User: How can a binder grip a site made largely of loops, where acidic side chains lie beside a tryptophan and a leucine? The target is immunity protein 51 of a polymorphic toxin system from Stackebrandtia, and the binder is a nanobody.

Target: MTDTSQNKGFTHVKMVTGGHGSSIILSAGGPADAHLAGVFAEFGLEGSGYDWQSAVAGRLALDGTGVPDGVAFDSEAGMFCAYGSDTSGLLRIGAVVEGRLADAESLRAALTEVREKDLWAD

Starting nanobody: QVQLVESGGGLVQTGGSLRLSCAASGRTDSLKAIGWFRQAPGKEREFVSSIRLRRGSTFYANSVKGRFTISRDNAKNTVYLQMNSLKAEDTAVYYCAALEKGRYTDRDPGEYAYWGQGTQVTVSS

Modelled complex:
Amino acid sequence: MTDTSQNKGFTHVKMVTGGHGSSIILSAGGPADAHLAGVFAEFGLEGSGYDWQSAVAGRLALDGTGVPDGVAFDSEAGMFCAYGSDTSGLLRIGAVVEGRLADAESLRAALTEVREKDLWAD
Amino acid sequence: QVQLVESGGGLVQTGGSLRLSCAASGRTDSLKAIGWFRQAPGKEREFVSSIRLRRGSTFYANSVKGRFTISRDNAKNTVYLQMNSLKAEDTAVYYCAALEKGRYTDRDPGEYAYWGQGTQVTVSS
């Protein structure tokens, strides 16, 4: 799939649909997030998939929400991953990731909330 | 893929102390936290304490704060629960459990993927 994110408004995040649900994926530490390495470093972070998962949790907390009920995480050091059957919840997660990719100050705010509320993925 | 083995339980009088140990083996690099839970007969398993392995943060149930201390020895892959000023209400089977990376709720036993067999702690007057 050459450009699966265009149907969902995503530039870098990929949405993959299988027989039993969908996944939202971002490769961590590559070209898409290289410009944010300094922001992660401010918090002592490498910008891993777990760090992206933490940032998502922080932004959801700032929004006054939590992880959508039908969404779970399967992140690893090189990849952020959210998955599940709640397609609209996954689309919101994808938008949260894209928003932090596009706005370093917004990522910093999310990570500040993570530090404040101890929302670390690892 | 992760095995947990508790030790250190036993019989102790009120006001006494015990130290529990939890030895972890296997794919421990996938773990976020080691926690202690306890279960008295006829009651649900309840959270006692946890320690986050990467960041060292510690968490305690209100009923044990100030009396119990969780710590770890990274070289031996072992987590300890020092239990001081023990009370009759602390009598229970104590379980060590492991929380995988990506999980958030240290206090929820349903979030823990790996469990030890348990060790009995009995506090008598």

Expert: In general, it has to compensate for the water it strips from charged groups and backbone while covering nonpolar surface. Every structure and outcome here comes from computation, not measurement. Numbering runs sequentially along each chain, without an antibody scheme.

User: Binder K32 in CDR1 hydrogen-bonds to the target's W120 backbone and rests against A121 and D122. Binder G102 in CDR3 makes backbone hydrogen bonds with target Q53 and A121. If K32→R and G102→T were the only mutations, would binding remain the same?

Expert: No, it is predicted to decrease. The variant has no reliable placement on the target, and neither mutation can be singled out.

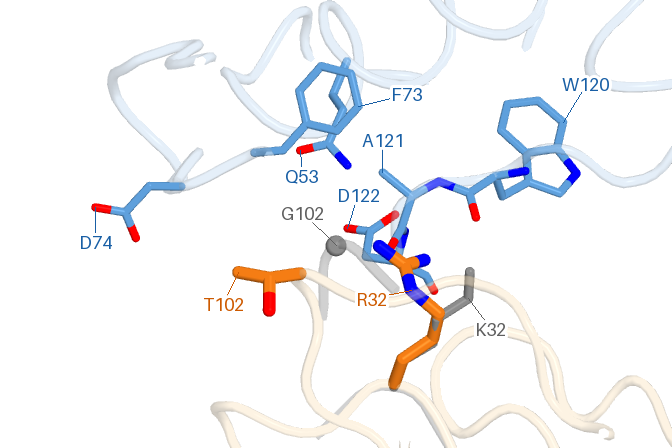
K32→R and G102→T are overlaid on the parent's pose near target Q53, W120 and A121, with old side chains gray, new ones orange and target residues blue. Throughout, dashed lines are the polar contacts of just the one model drawn; the text goes by what most predictions agree on, which may be fewer bonds.

User: In CDR2, R54 and R55 both form salt bridges with target D122, and R55 lies against target W120. Is binding preserved, improved, or reduced following R54→K and R55→Y?

Expert: Reduced, in the prediction. The bound arrangement is uncertain, but losing both guanidinium groups may weaken the hold on the target's acidic end.

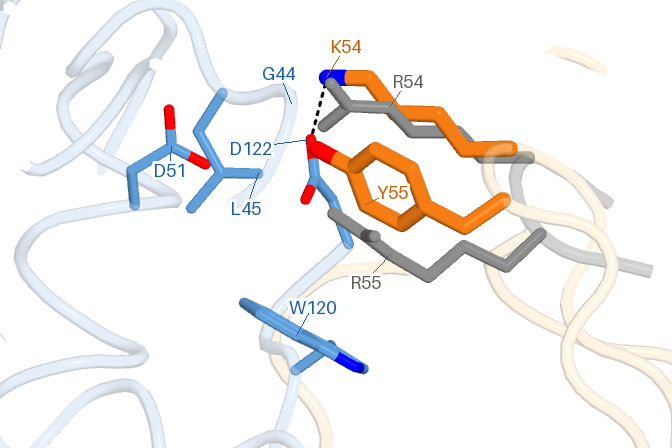
R54→K and R55→Y are shown with target W120 and D122.

User: Binder Y104 covers target L119, W120 and A121. Would a variant with Y104→E, plus R55→E at the arginine touching target W120 and D122, bind less well than the parent sequence?

Expert: Yes, it is expected to bind less well. No dependable pose emerges, though carboxylates plausibly suit neither the nonpolar patch nor its acidic neighbors.

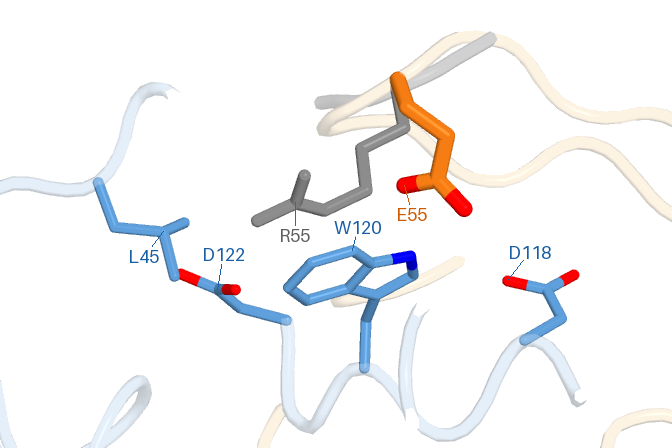
R55→E is overlaid on the parent's pose near target D118, W120 and D122.

User: Binder K32 holds the target's W120 backbone, while binder S57 grazes target D118. With only K32→M and S57→H, would binding stay the same?

Expert: No, computed binding falls, and the new contacts are unclear. Methionine cannot donate lysine's side-chain hydrogen bond, which may contribute.

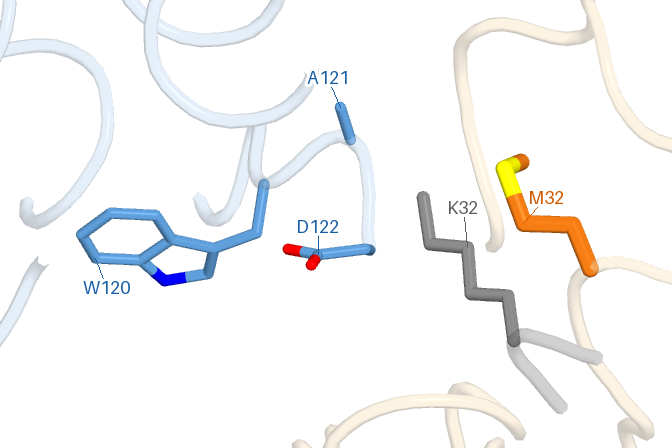
K32→M is shown with target W120, A121 and D122.

User: In CDR3, R103 only brushes target A121, and G110 makes no lasting contact. Is binding preserved, improved, or reduced after R103→K and G110→S?

Expert: Improved, as modelled, so both mutations join the parent sequence. K103 still just brushes target A121 and S110 finds no regular partner, so the contacts do not explain the gain.

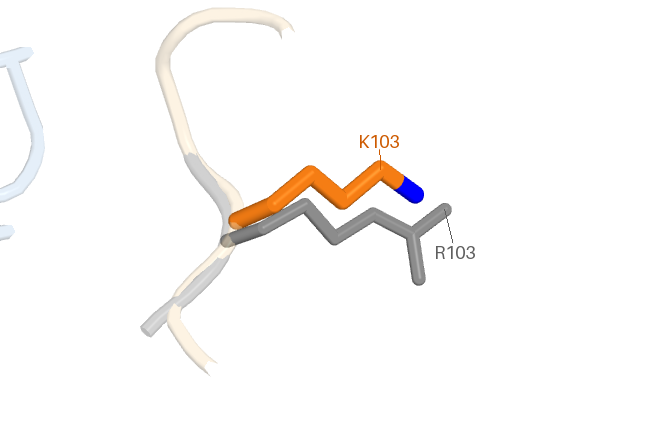
R103→K is shown, with no target residue close enough to draw.

User: Binder K101 lies against target Y50 and D122, and binder K32 against the target's W120–D122 stretch. Would the K32→R, K101→R variant bind less well?

Expert: Yes, predicted binding is far weaker, with no trustworthy pose. Charge is conserved, so arginine's larger end group may fit poorly at one or both positions.

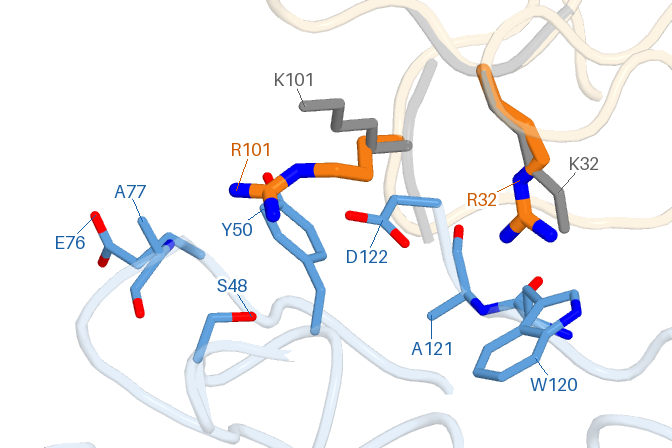
K32→R and K101→R are overlaid on the parent's pose near target Y50, W120 and D122.

User: Neither E100 nor T105 in CDR3 consistently touches the target. If E100→R and T105→G were the only differences, would binding remain the same?

Expert: No, it is predicted to increase greatly, and both are carried forward. Neither new residue makes a stable contact, but binder R52 gains a hydrogen bond to the target's D118 backbone. A more positive loop may suit this acidic site, and glycine may let it settle differently.

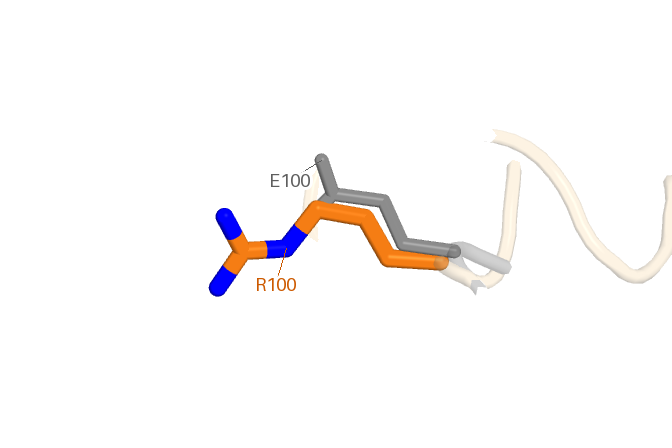
E100→R is shown, with no target residue within drawing range.

User: Binder R52 now holds target D118 by salt bridge and hydrogen bond, and binder R55 meets target W120 and D122. Is binding preserved, improved, or reduced following R52→K and R55→K?

Expert: Sharply reduced, in the model. K52 keeps the salt bridge but loses the hydrogen bond, K55 merely skims target D118 and W120, and binder R54 now leans on W120. Lysine probably substitutes poorly for the flat guanidinium group beside tryptophan, though either mutation could contribute.

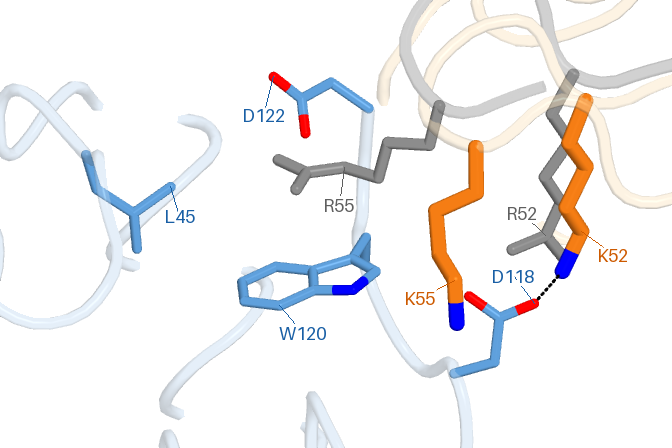
R52→K and R55→K are shown with target D118, W120 and D122.

User: Binder R52 and R54 pair with target D118 and D122, respectively. Would the R52→Y, R54→M variant bind less well?

Expert: Yes, less well by prediction. Y52 hardly reaches D118, while M54 stays against D122 without a salt bridge. Losing both charge pairs together is the likely cost.

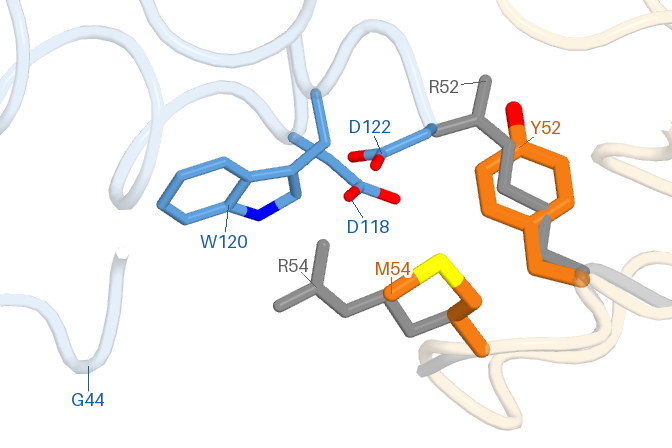
R52→Y and R54→M are shown with target D118 and D122.

User: Binder S57 now hydrogen-bonds to target D118, and binder K101 touches target Y50 and D122. With just S57→K and K101→V, would binding be unchanged?

Expert: No, it is expected to drop steeply. K57 forms a salt bridge with target D118, and V101 meets target Y50 and A121. However, binder R52 and G102 lose their hydrogen bonds to target D118 and Q53, and binder Y104 leaves target A121. The pair seems to unsettle the surrounding interface.

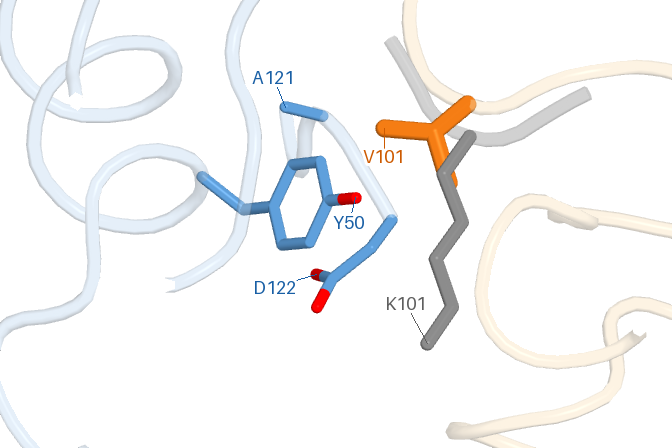
K101→V is shown with target Y50, A121 and D122.

User: Binder R52 and S57 both engage target D118. Is binding preserved, improved, or reduced with R52→N and S57→A?

Expert: Preserved, as computed, and the parent sequence stays. A57 has no persistent contact, but N52 hydrogen-bonds to the target's D122 backbone, and binder R54 to the target's G44 backbone. These bonds may offset the release of D118.

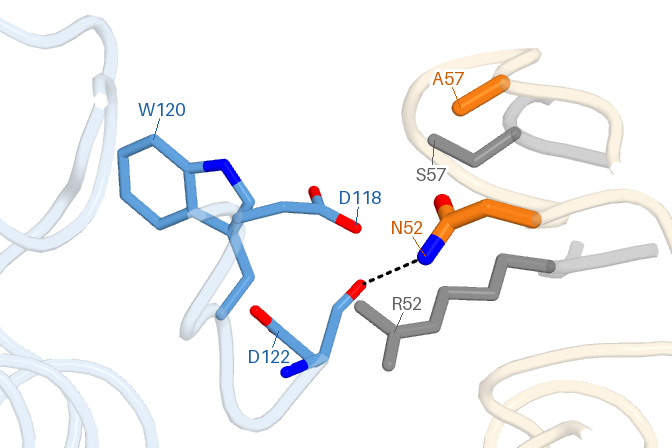
R52→N and S57→A are shown with target D118, W120 and D122.

User: Binder R52 grips target D118, and binder G102 bonds to target Q53 and A121. Would the R52→E, G102→N variant bind less well?

Expert: Yes, far less well in the prediction. E52 puts negative charge beside target D118, and N102 instead touches and hydrogen-bonds to target D74. Binder R54 gains bonds to target G44 and E46. Target D122 gains a salt bridge with binder K101 but loses one with R55, along with its K32 contact. Charge repulsion and a displaced CDR3 backbone are both plausible causes.

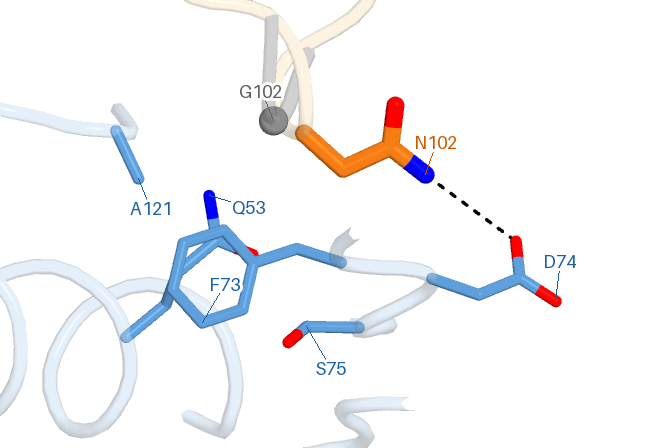
G102→N is shown with target Q53, D74 and A121.

User: Binder K32 bonds to the target's W120 backbone, and binder K103 grazes target A121. If only K32→R and the reversion K103→R were made, would binding remain the same?

Expert: No, modelled binding falls greatly, leaving no credible pose. Arginine may fit badly at position 32, but its effect is not isolated.

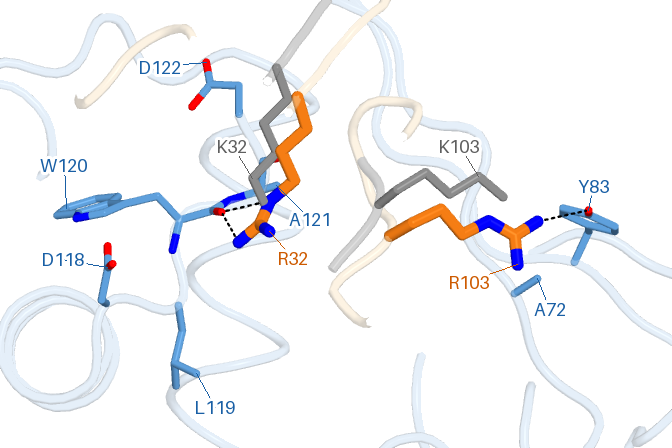
K32→R and K103→R are shown with target W120, A121 and D122.

User: D106 and P109 in CDR3 lack consistent target contacts. Is binding preserved, improved, or reduced following D106→E and P109→G?

Expert: Improved, by prediction, and both enter the parent sequence. Neither settles against the target, yet binder R54 gains a hydrogen bond to the target's G44 backbone and a salt bridge with target E46, while binder K101 pairs with target D122. Binder R52 loses its hydrogen bond to the D118 backbone, and R55 its D122 salt bridge. A more flexible loop may permit this rearrangement.

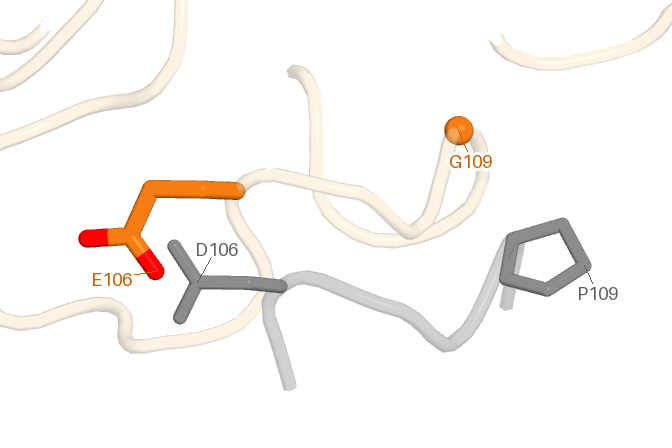
D106→E and P109→G are shown, with no target residue near enough to draw.

User: Binder R55 now rests on target W120 and hydrogen-bonds to the D122 backbone, while binder K32 still holds the W120 backbone. Would the K32→R, R55→K variant bind less well?

Expert: Yes, it is predicted to bind much less well. Its placement is unresolved, but with charge unchanged, side-chain shape probably matters.

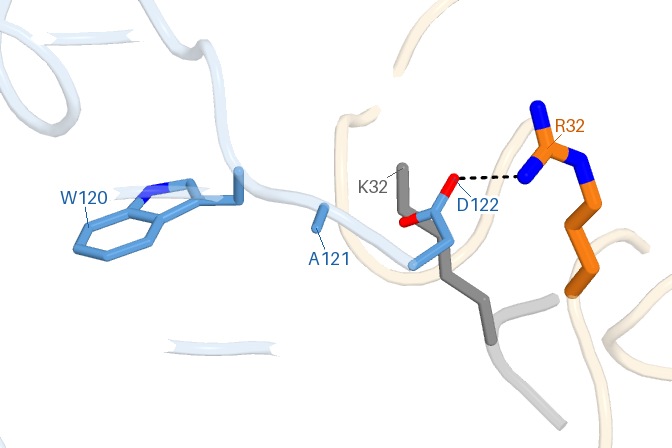
K32→R is shown with target W120, A121 and D122.

User: Which design is best overall?

Expert: The one carrying E100→R, R103→K, T105→G, D106→E, P109→G and G110→S. Its interface is confidently modelled, and it is predicted to bind far better than the start.

Final nanobody: QVQLVESGGGLVQTGGSLRLSCAASGRTDSLKAIGWFRQAPGKEREFVSSIRLRRGSTFYANSVKGRFTISRDNAKNTVYLQMNSLKAEDTAVYYCAALRKGKYGERDGSEYAYWGQGTQVTVSS

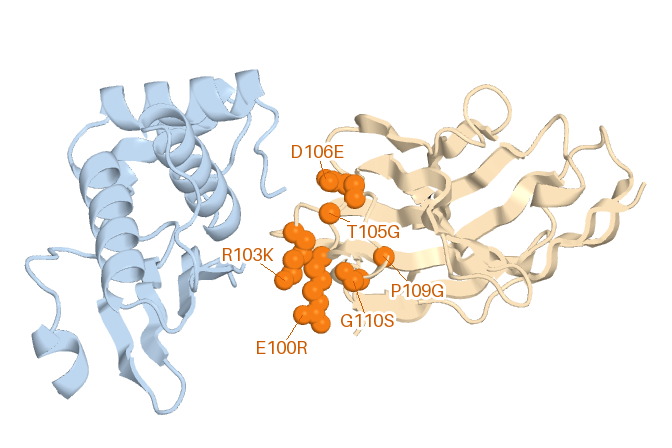
The whole final complex is shown with the target pale blue, the binder pale orange and side chains that differ from the start as orange spheres.

User: What does this target want from a binder?

Expert: The predictions favor positive side chains of particular shapes around the target's D118–D122 tail. On the binder, that means lysine at 32 for the W120 backbone, arginine at 55 against W120, and arginine at 54 for target G44, E46 and D122. In CDR3, they favor lysine at 101 beside target Y50 and D122, glycine at 102 for backbone bonds to target Q53 and A121, and tyrosine at 104 over target L119–A121. Binder R52 pairs with D118, although asparagine is tolerated there alongside S57→A.

The predicted gains come from CDR3 positions with little or no direct contact. Variants that put acids at the contact positions, or swap lysine and arginine there, fare worse and are best avoided. Because every mutation comes paired with another, each single-position preference remains an inference.